The target is a DUF7675 domain-containing protein, and the sequence used here may represent a single domain of it. Its site is formed mostly by loops, with contributions from helices and a strand, and it mixes charged side chains with aliphatic and aromatic ones.

Target sequence: MLSDFYKKNKNDKVWWIDDLDSIGKYMFSFDKIKIFNLFADYPHNLTPEQKEIFDKENPYWKDFFKERTK

The binder is an antibody Fv, which starts as: VH: EVQLQQSGAELARPGASVKLSCKASGYTFTSHLMQWVKQRPGQGLEWIGAIHPETGRTRYIQNFKGKATLTADKSSSTAYMQLSSLASEDSAVYYCARKGPPKNGGGLGYWGQGTSVTVSS VL: DIVMTQSPASLSMAIGEKVTIRCITSTDVGYRVNWYQQKPGEPPKLLISEFNVLQPGVPSRFSSSGYGTDFVFTIENMLSEDVADYYCLQTYELPLTFGGGTKLEIK

This is the structural model for those sequences.
Amino acid sequence: MLSDFYKKNKNDKVWWIDDLDSIGKYMFSFDKIKIFNLFADYPHNLTPEQKEIFDKENPYWKDFFKERTK
Amino acid sequence: EVQLQQSGAELARPGASVKLSCKASGYTFTSHLMQWVKQRPGQGLEWIGAIHPETGRTRYIQNFKGKATLTADKSSSTAYMQLSSLASEDSAVYYCARKGPPKNGGGLGYWGQGTSVTVSS
Amino acid sequence: DIVMTQSPASLSMAIGEKVTIRCITSTDVGYRVNWYQQKPGEPPKLLISEFNVLQPGVPSRFSSSGYGTDFVFTIENMLSEDVADYYCLQTYELPLTFGGGTKLEIK
Repeated sequence: MLSDFYKKNKNDKVWWIDDLDSIGKYMFSFDKIKIFNLFADYPHNLTPEQKEIFDKENPYWKDFFKERTK
Repeated sequence: EVQLQQSGAELARPGASVKLSCKASGYTFTSHLMQWVKQRPGQGLEWIGAIHPETGRTRYIQNFKGKATLTADKSSSTAYMQLSSLASEDSAVYYCARKGPPKNGGGLGYWGQGTSVTVSS
Repeated sequence: DIVMTQSPASLSMAIGEKVTIRCITSTDVGYRVNWYQQKPGEPPKLLISEFNVLQPGVPSRFSSSGYGTDFVFTIENMLSEDVADYYCLQTYELPLTFGGGTKLEIK
């Protein structure tokens, strides 16, 4: 269960998931308890603090969603 | 750096079994699926299945159910694929692969060098 | 299983020409198509991942587009180093499925 989470870089705060039930999805967490689906939850279901953390570590996805909402 | 080191070429007779290995390094082995791909000349690439190394859960494409068995050894960070009841159509190069970083999309971004299996009578 | 119909099966192009390769999916896969290059004796190399994301170190002459069921991979200004086999892969759902491949050669 807890071994399903990984970090892209050692000092990152966002945890990611790669498992059989998440294929085709981008599943992530800040605390390994609440799991977010990138395309369902970003940005509206993140707190301002969570969004700040996520965007710092994932500038590609920040720009991706910015372009799609404008 | 992520590396997937595969075992050496296999020569086998029809009806036999072989067990291929894929040793992972440079990442937490238990946190990522290990996926397997077959390549025959002229038939391109074919996804075989995937294993979650922590839980041992597997998924296979229908054509490989009963043909391929995926296992993983957490202590050695090594994934295995056993091919049973070998026939000429099982002659191919077999790859292990892992999903690339999420910031670069969701494709299979890391690949082993491949293991050649030759089934001959 | 999602069927990936890739065309053409082979293509001969002159240096500097535009290469176009297509994949049609049997069902809607959103943006979840990936493109691979494979040279003889090597494993496939991911060039463009889902959402048309160009991978690090891949030249900008490579691009892709498409959504839903119709996907296009493009090489602007073909170079001799682009001679290879190319494959599309859907990553929308298991089992993952590849297109049949395209052999790209110099004319």

Numbering runs sequentially along each chain and follows no antibody scheme. Binder residues are labelled VH or VL, and unlabelled residues belong to the target. All structures and effects on binding described here are computed rather than measured. Each variant is made from, and compared with, the working design, meaning the best one so far.

The first substitution is VH K99R, in CDR-H3, and predicted affinity is higher. The lysine rests against the target's Asp18. Arginine keeps that contact and adds a hydrogen bond to the backbone of Lys25, probably because its guanidinium group reaches farther and offers more donors. Other CDR-H3 residues gain contacts with Tyr26 and Lys8. VH K99R is carried forward.

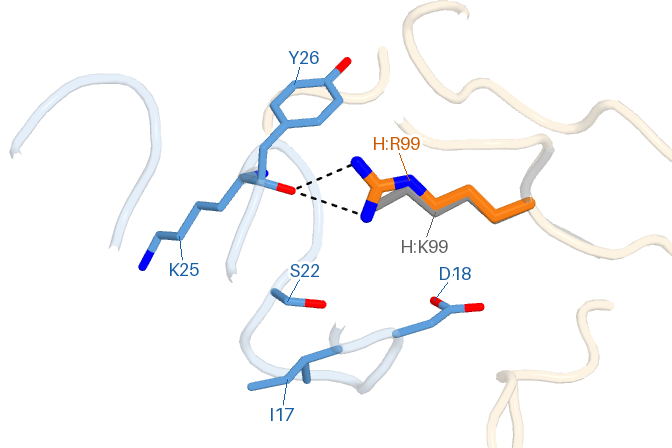
VH K99R near Asp18, Lys25 and Tyr26, with the old side chain in gray, the new one in orange and target residues in blue. Here and below, any dashes link polar atoms that lie close in one sampled model; only those that persist from model to model count as bonds in the text.

With VH L33R, in CDR-H1, the Fv is predicted to bind far more weakly. Leucine lies against Asp18, Asp19 and Leu20, and its backbone hydrogen-bonds to Asp18. Arginine might seem a natural partner for these aspartates, but the variant cannot be placed reliably on the target, so a poor steric fit is only a guess. Leucine stays.

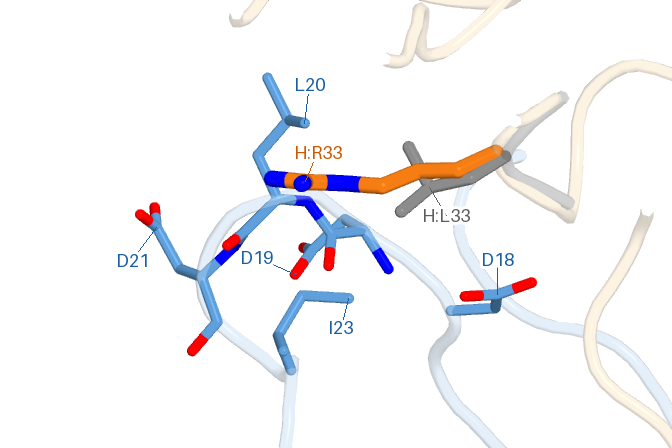
VH L33R laid onto the earlier design's pose, beside Asp18, Asp19, Leu20 and Ile23.

VH K103W, in CDR-H3, is more likely to bind, by the model. Lysine touches only Lys8, whereas tryptophan spreads across Tyr6, Lys7, Lys8 and Trp16. The broad indole plausibly suits both the aromatic rings and the hydrocarbon stems of the lysines, and it removes a positive charge from a positive neighbourhood. This variant becomes the working design.

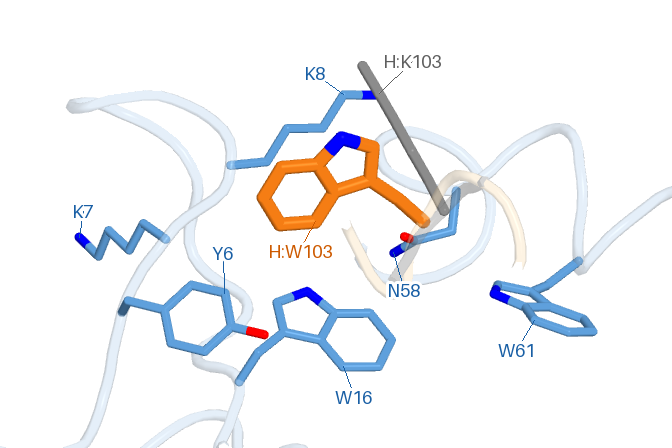
VH K103W with Tyr6, Lys7, Lys8 and Trp16 of the target.

In CDR-L1, VL Y31F leaves predicted affinity about the same. Either ring sits against Phe64 on a target helix, which suggests that the tyrosine hydroxyl adds little here. The substitution is not kept.

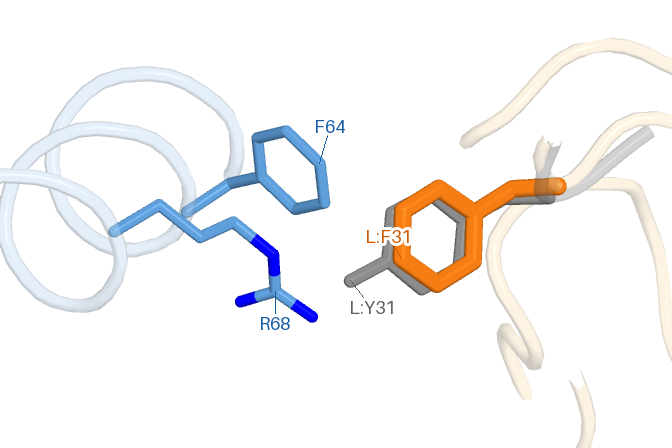
VL Y31F beside Phe64 and Arg68.

VH L33D/R99S alters CDR-H1 and CDR-H3 together, and predicted affinity is lower. Leucine's contacts with Asp18, Asp19, Leu20 and Ile23 shrink to a glancing touch between aspartate and Leu20. Serine has no stable partner, so arginine's links to Asp18 and Lys25 go too. Either loss could matter, and the pair does not separate them. Both substitutions are dropped.

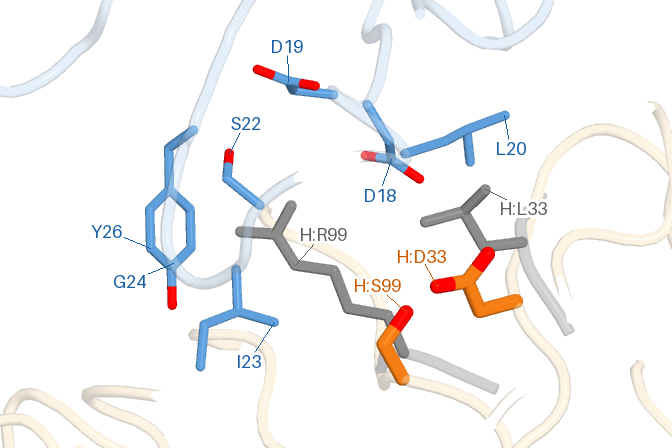
VH L33D/R99S with Asp18, Asp19, Leu20, Ile23 and Tyr26.

The CDR-H1 variant VH S31A is predicted to bind about as tightly as the working design. Serine hydrogen-bonds to the backbone of Ser3 and touches Tyr6. Alanine gives up that bond but contacts both Asp4 and Tyr6, so the hydroxyl appears dispensable. Serine remains.

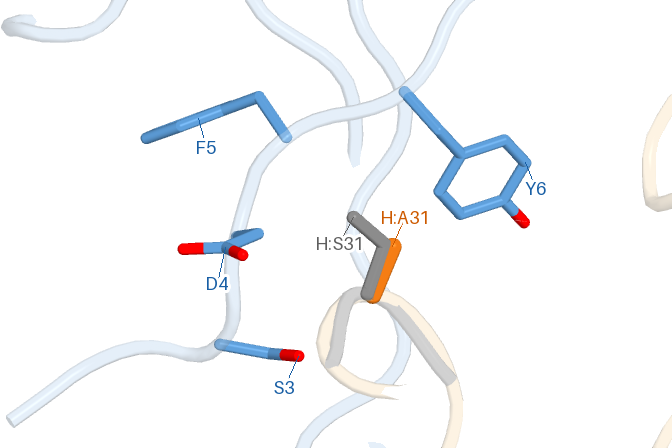
VH S31A alongside the target segment from Ser3 to Tyr6.

For VL V53W, in CDR-L2, predicted affinity is essentially unchanged. Valine contacts Tyr60, and tryptophan reaches Trp61 as well. A larger contact need not bring a net gain, perhaps because holding a bulky ring in place has its own cost. Valine is retained.

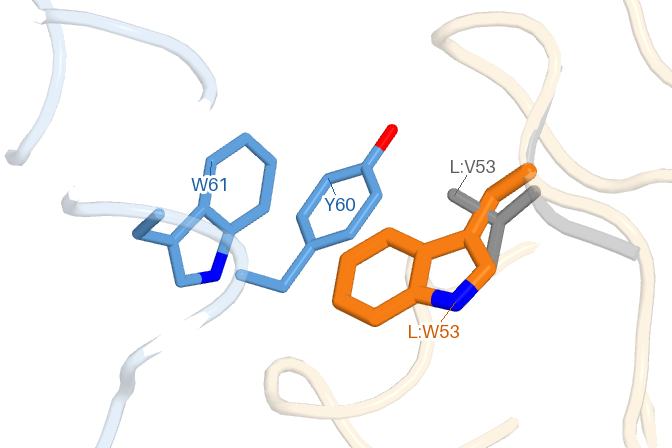
VL V53W next to Tyr60 and Trp61.

VH R57Q/VL E50F, in CDR-H2 and CDR-L2, is about as likely to bind as the working design, by the model. Glutamine loses arginine's salt bridges to Asp19 and Asp21 and only grazes Leu20. Phenylalanine trades glutamate's hydrogen bond to Tyr26 for packing among Tyr26, Phe39, Tyr60, Trp61 and Phe64. An aromatic gain may offset an electrostatic loss, though both effects could simply be small. Neither substitution is adopted.

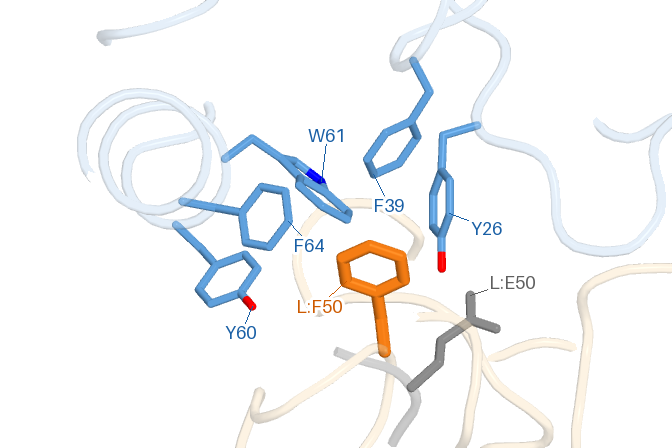
VL E50F among Tyr26, Phe39, Tyr60, Trp61 and Phe64.

VH H32M/W103E, in CDR-H1 and CDR-H3, is predicted to bind more weakly. Methionine preserves histidine's contact with Tyr6 and adds Asp18. Glutamate forms a salt bridge with Lys8 but abandons tryptophan's contacts with Tyr6, Lys7 and Trp16. One exposed charge pair may be a poor exchange for that surface, although the methionine could share the blame. The working design stands.

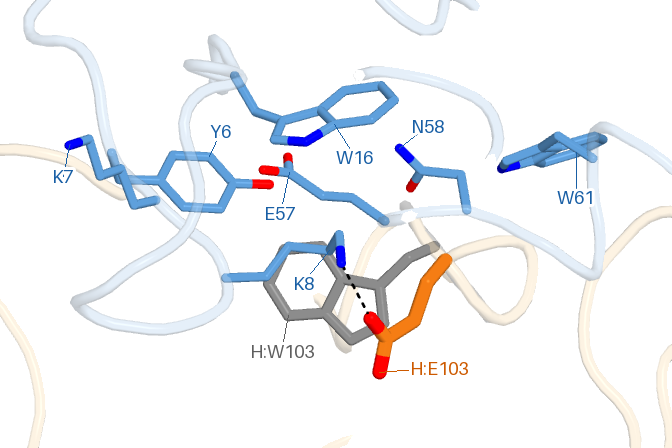
VH W103E with Tyr6, Lys7, Lys8 and Trp16.

With VH L33I/R59K, in CDR-H1 and CDR-H2, predicted affinity holds roughly level. Isoleucine retains only Leu20 from leucine's set of partners. Meanwhile lysine settles against Leu20 and forms a salt bridge with Asp21, two residues that arginine merely brushes. The changes may compensate for each other, and the pair is set aside.

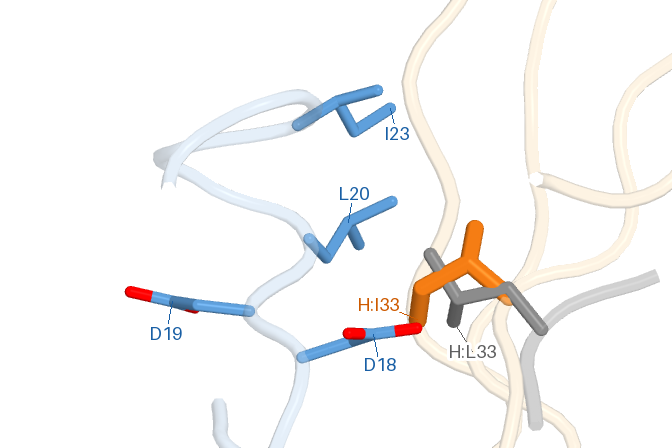
VH L33I facing Asp18, Asp19, Leu20 and Ile23.

VH E54T, in CDR-H2, makes no appreciable difference to predicted affinity. Glutamate hydrogen-bonds to Ser3, while the shorter threonine makes no lasting contact. A bond so near the target's N-terminus may be worth little when water can replace it. Glutamate stays.

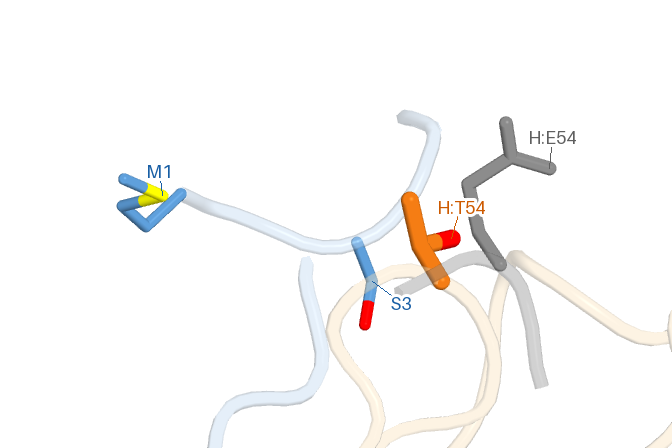
VH E54T near Met1 and Ser3.

On its own, the CDR-H1 substitution VH L33D makes the Fv far less likely to bind, by the model. Aspartate still touches Leu20, but it loses leucine's other contacts and puts a negative charge close to Asp18. The salt bridge from VH Arg57 to Asp19 also disappears. Repulsion and lost nonpolar packing are the likely causes, though the contacts do not settle why the penalty is milder alongside VH R99S. The variant is discarded.

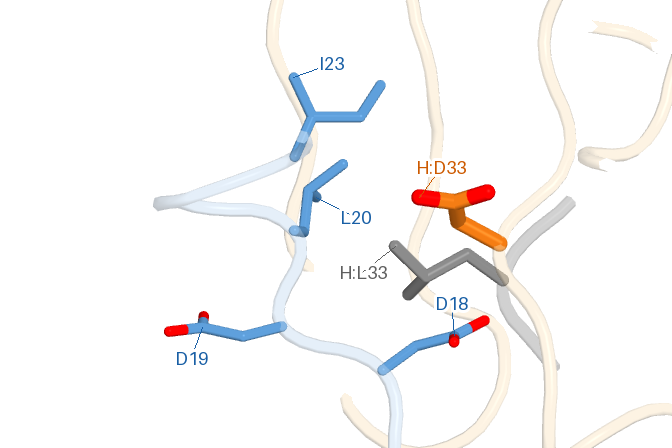
VH L33D beside Asp18, Asp19, Leu20 and Ile23.

For VH S31G/R99F, in CDR-H1 and CDR-H3, predicted affinity is much lower. Glycine loses serine's hydrogen bond to Ser3 and only skims the target. Phenylalanine finds Ile23 but gives up arginine's contact with Asp18 and its bond to Lys25, and VH Leu33 also parts from Asp18. Since alanine is tolerated at VH position 31, removing the arginine is the stronger suspect, but added flexibility from glycine cannot be excluded. Neither is kept.

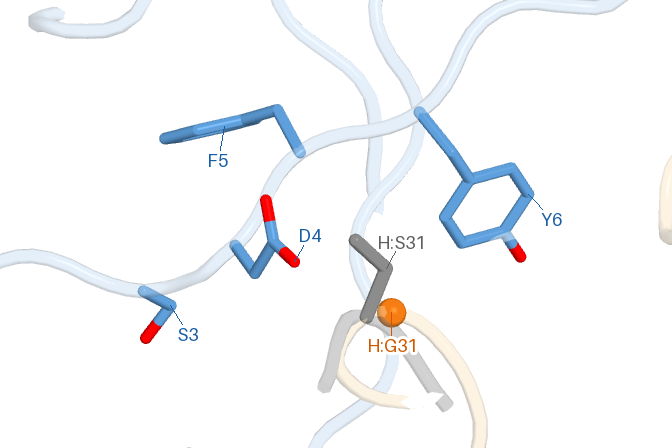
VH S31G with Ser3, Asp4, Phe5 and Tyr6.

VH L33I/VL F51W, in CDR-H1 and CDR-L2, is predicted to bind more tightly. Here isoleucine covers Asp18, Asp19, Leu20 and Ile23, as leucine does. The backbone bond to Asp18 is gone, but VH His32 now hydrogen-bonds to that residue. At VL position 51, phenylalanine contacts Tyr26, Phe39, Trp61 and Phe64 and makes a backbone bond to Tyr60, whereas tryptophan lies against Phe64 and Arg68. This comparison alone cannot divide the credit. Both substitutions enter the working design.

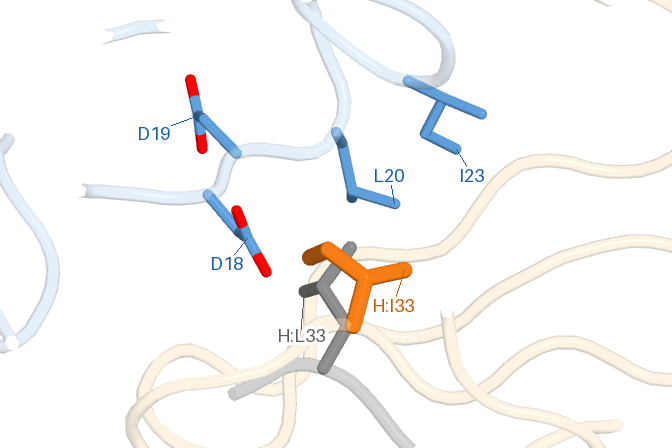
VH L33I with Asp18, Asp19, Leu20 and Ile23 of the target.

The variant VH H52N/N104L, in CDR-H2 and CDR-H3, has much the same predicted affinity as this new working design. Asparagine exchanges histidine's hydrogen bond to Ser3 for one to Asp19 and still touches Leu20, which looks like an even trade. At VH position 104, both side chains scarcely reach Tyr60. The pair is not taken forward.

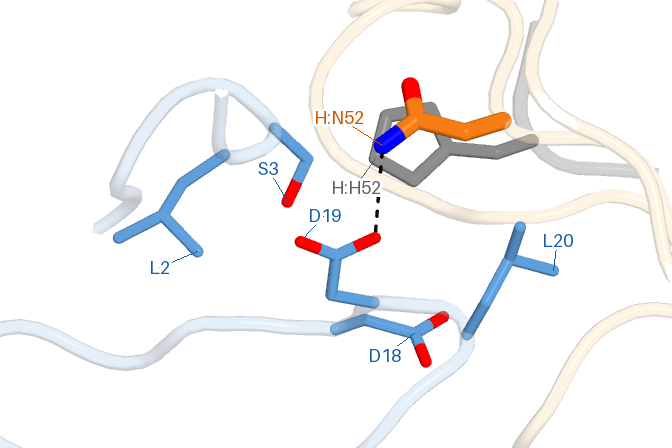
VH H52N near Ser3, Asp19 and Leu20.

VL W51F restores the original CDR-L2 residue while keeping VH Ile33, and predicted affinity is lower. Phenylalanine recovers its aromatic partners and the backbone bond to Tyr60, but loses tryptophan's contact with Arg68. VL Tyr31 also leaves Arg68, and VH Ile33 and VL Leu96 lose Ile23. The reversal isolates a benefit from tryptophan, even though phenylalanine has more partners. The electron-rich indole may pair especially well with the arginine, or help seat the whole Fv. Tryptophan is retained.

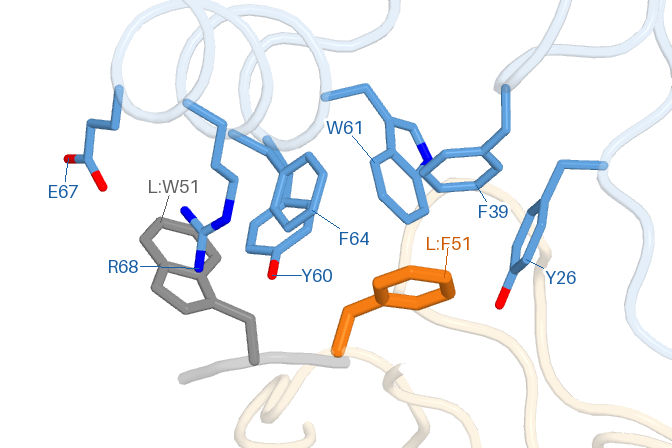
VL W51F among Tyr26, Phe39, Tyr60, Trp61, Phe64 and Arg68.

In CDR-H3, VH P102V is less likely to bind, by the model. Valine keeps proline's contacts with Trp16 and Tyr26 and its backbone bond to Trp61, but no longer reaches Tyr6. The hydrogen bond to Tyr26 shifts from VH Gly106 to VH Gly105, and VH His32 loses its bond to Asp18. Proline probably both fits the aromatic surface and holds the loop in shape, and it stays.

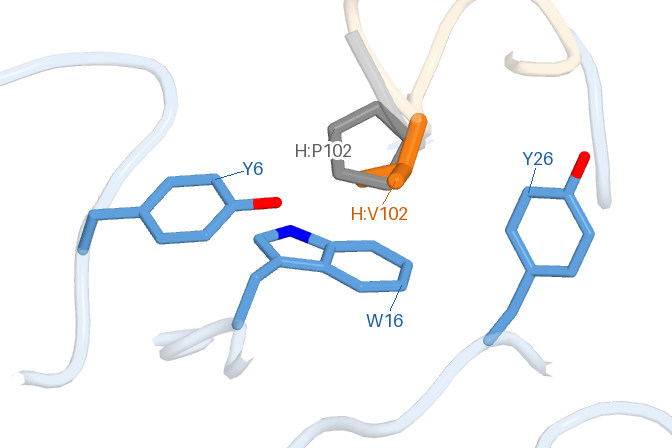
VH P102V with Tyr6, Trp16 and Tyr26.

VH R57E reverses a charge in CDR-H2, and the variant is predicted to bind more weakly. Glutamate still touches Leu20 but cannot make arginine's salt bridges to Asp19 and Asp21, and the bridge between VH Arg99 and Asp18 is lost as well. The earlier glutamine variant also lacks the bridges to Asp19 and Asp21 yet holds level, so either its accompanying substitution compensates or negative charge carries an extra cost. Arginine remains.

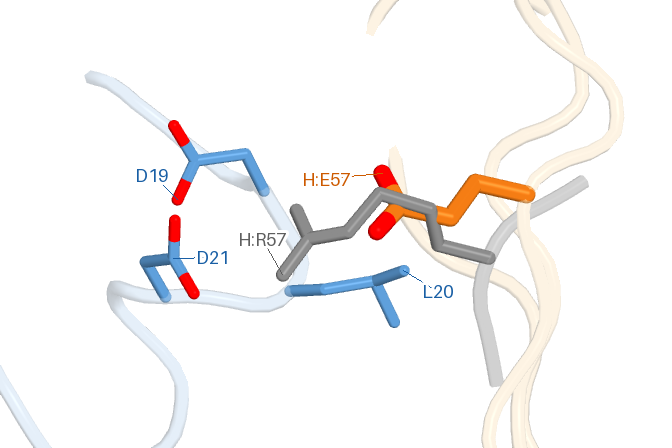
VH R57E beside Asp19, Leu20 and Asp21.

The best design overall carries VH L33I/K99R/K103W and VL F51W. It is predicted to bind far more tightly than the starting Fv, and its interface is modelled with confidence.

Final sequence: VH: EVQLQQSGAELARPGASVKLSCKASGYTFTSHIMQWVKQRPGQGLEWIGAIHPETGRTRYIQNFKGKATLTADKSSSTAYMQLSSLASEDSAVYYCARRGPPWNGGGLGYWGQGTSVTVSS VL: DIVMTQSPASLSMAIGEKVTIRCITSTDVGYRVNWYQQKPGEPPKLLISEWNVLQPGVPSRFSSSGYGTDFVFTIENMLSEDVADYYCLQTYELPLTFGGGTKLEIK

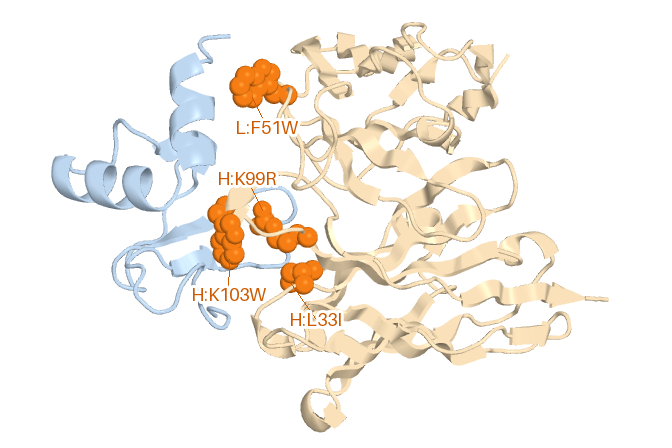
The whole final complex, with the target in pale blue, the binder in pale orange and the side chains that differ from the start as orange spheres.

Against the target's acidic loop, the predictions favor positive charges arranged around a nonpolar contact. VH Arg99 pairs with Asp18 and reaches the Lys25 backbone, while VH Arg57 pairs with Asp19 and Asp21. VH position 33 does best with a branched aliphatic residue, leucine or isoleucine, against Leu20 and Ile23.

On the aromatic surfaces, the predictions favor rings at particular positions: proline at VH 102 against Tyr6, Trp16 and Tyr26, tryptophan at VH 103 across Tyr6, Lys7, Lys8 and Trp16, and tryptophan at VL 51 against Phe64 and Arg68. Both tryptophans sit where aromatic and basic target residues meet. By comparison, the hydroxyls of VH Ser31 and VL Tyr31, the carboxylate of VH Glu54 and extra bulk at VL 53 make little computed difference.

The predictions argue against a charge of either sign at VH 33, an acid at VH 57 and valine in place of VH Pro102. With less certainty, because the evidence comes from paired substitutions, they also discourage serine or phenylalanine at VH 99 and trading the broad packing of VH Trp103 for a salt bridge.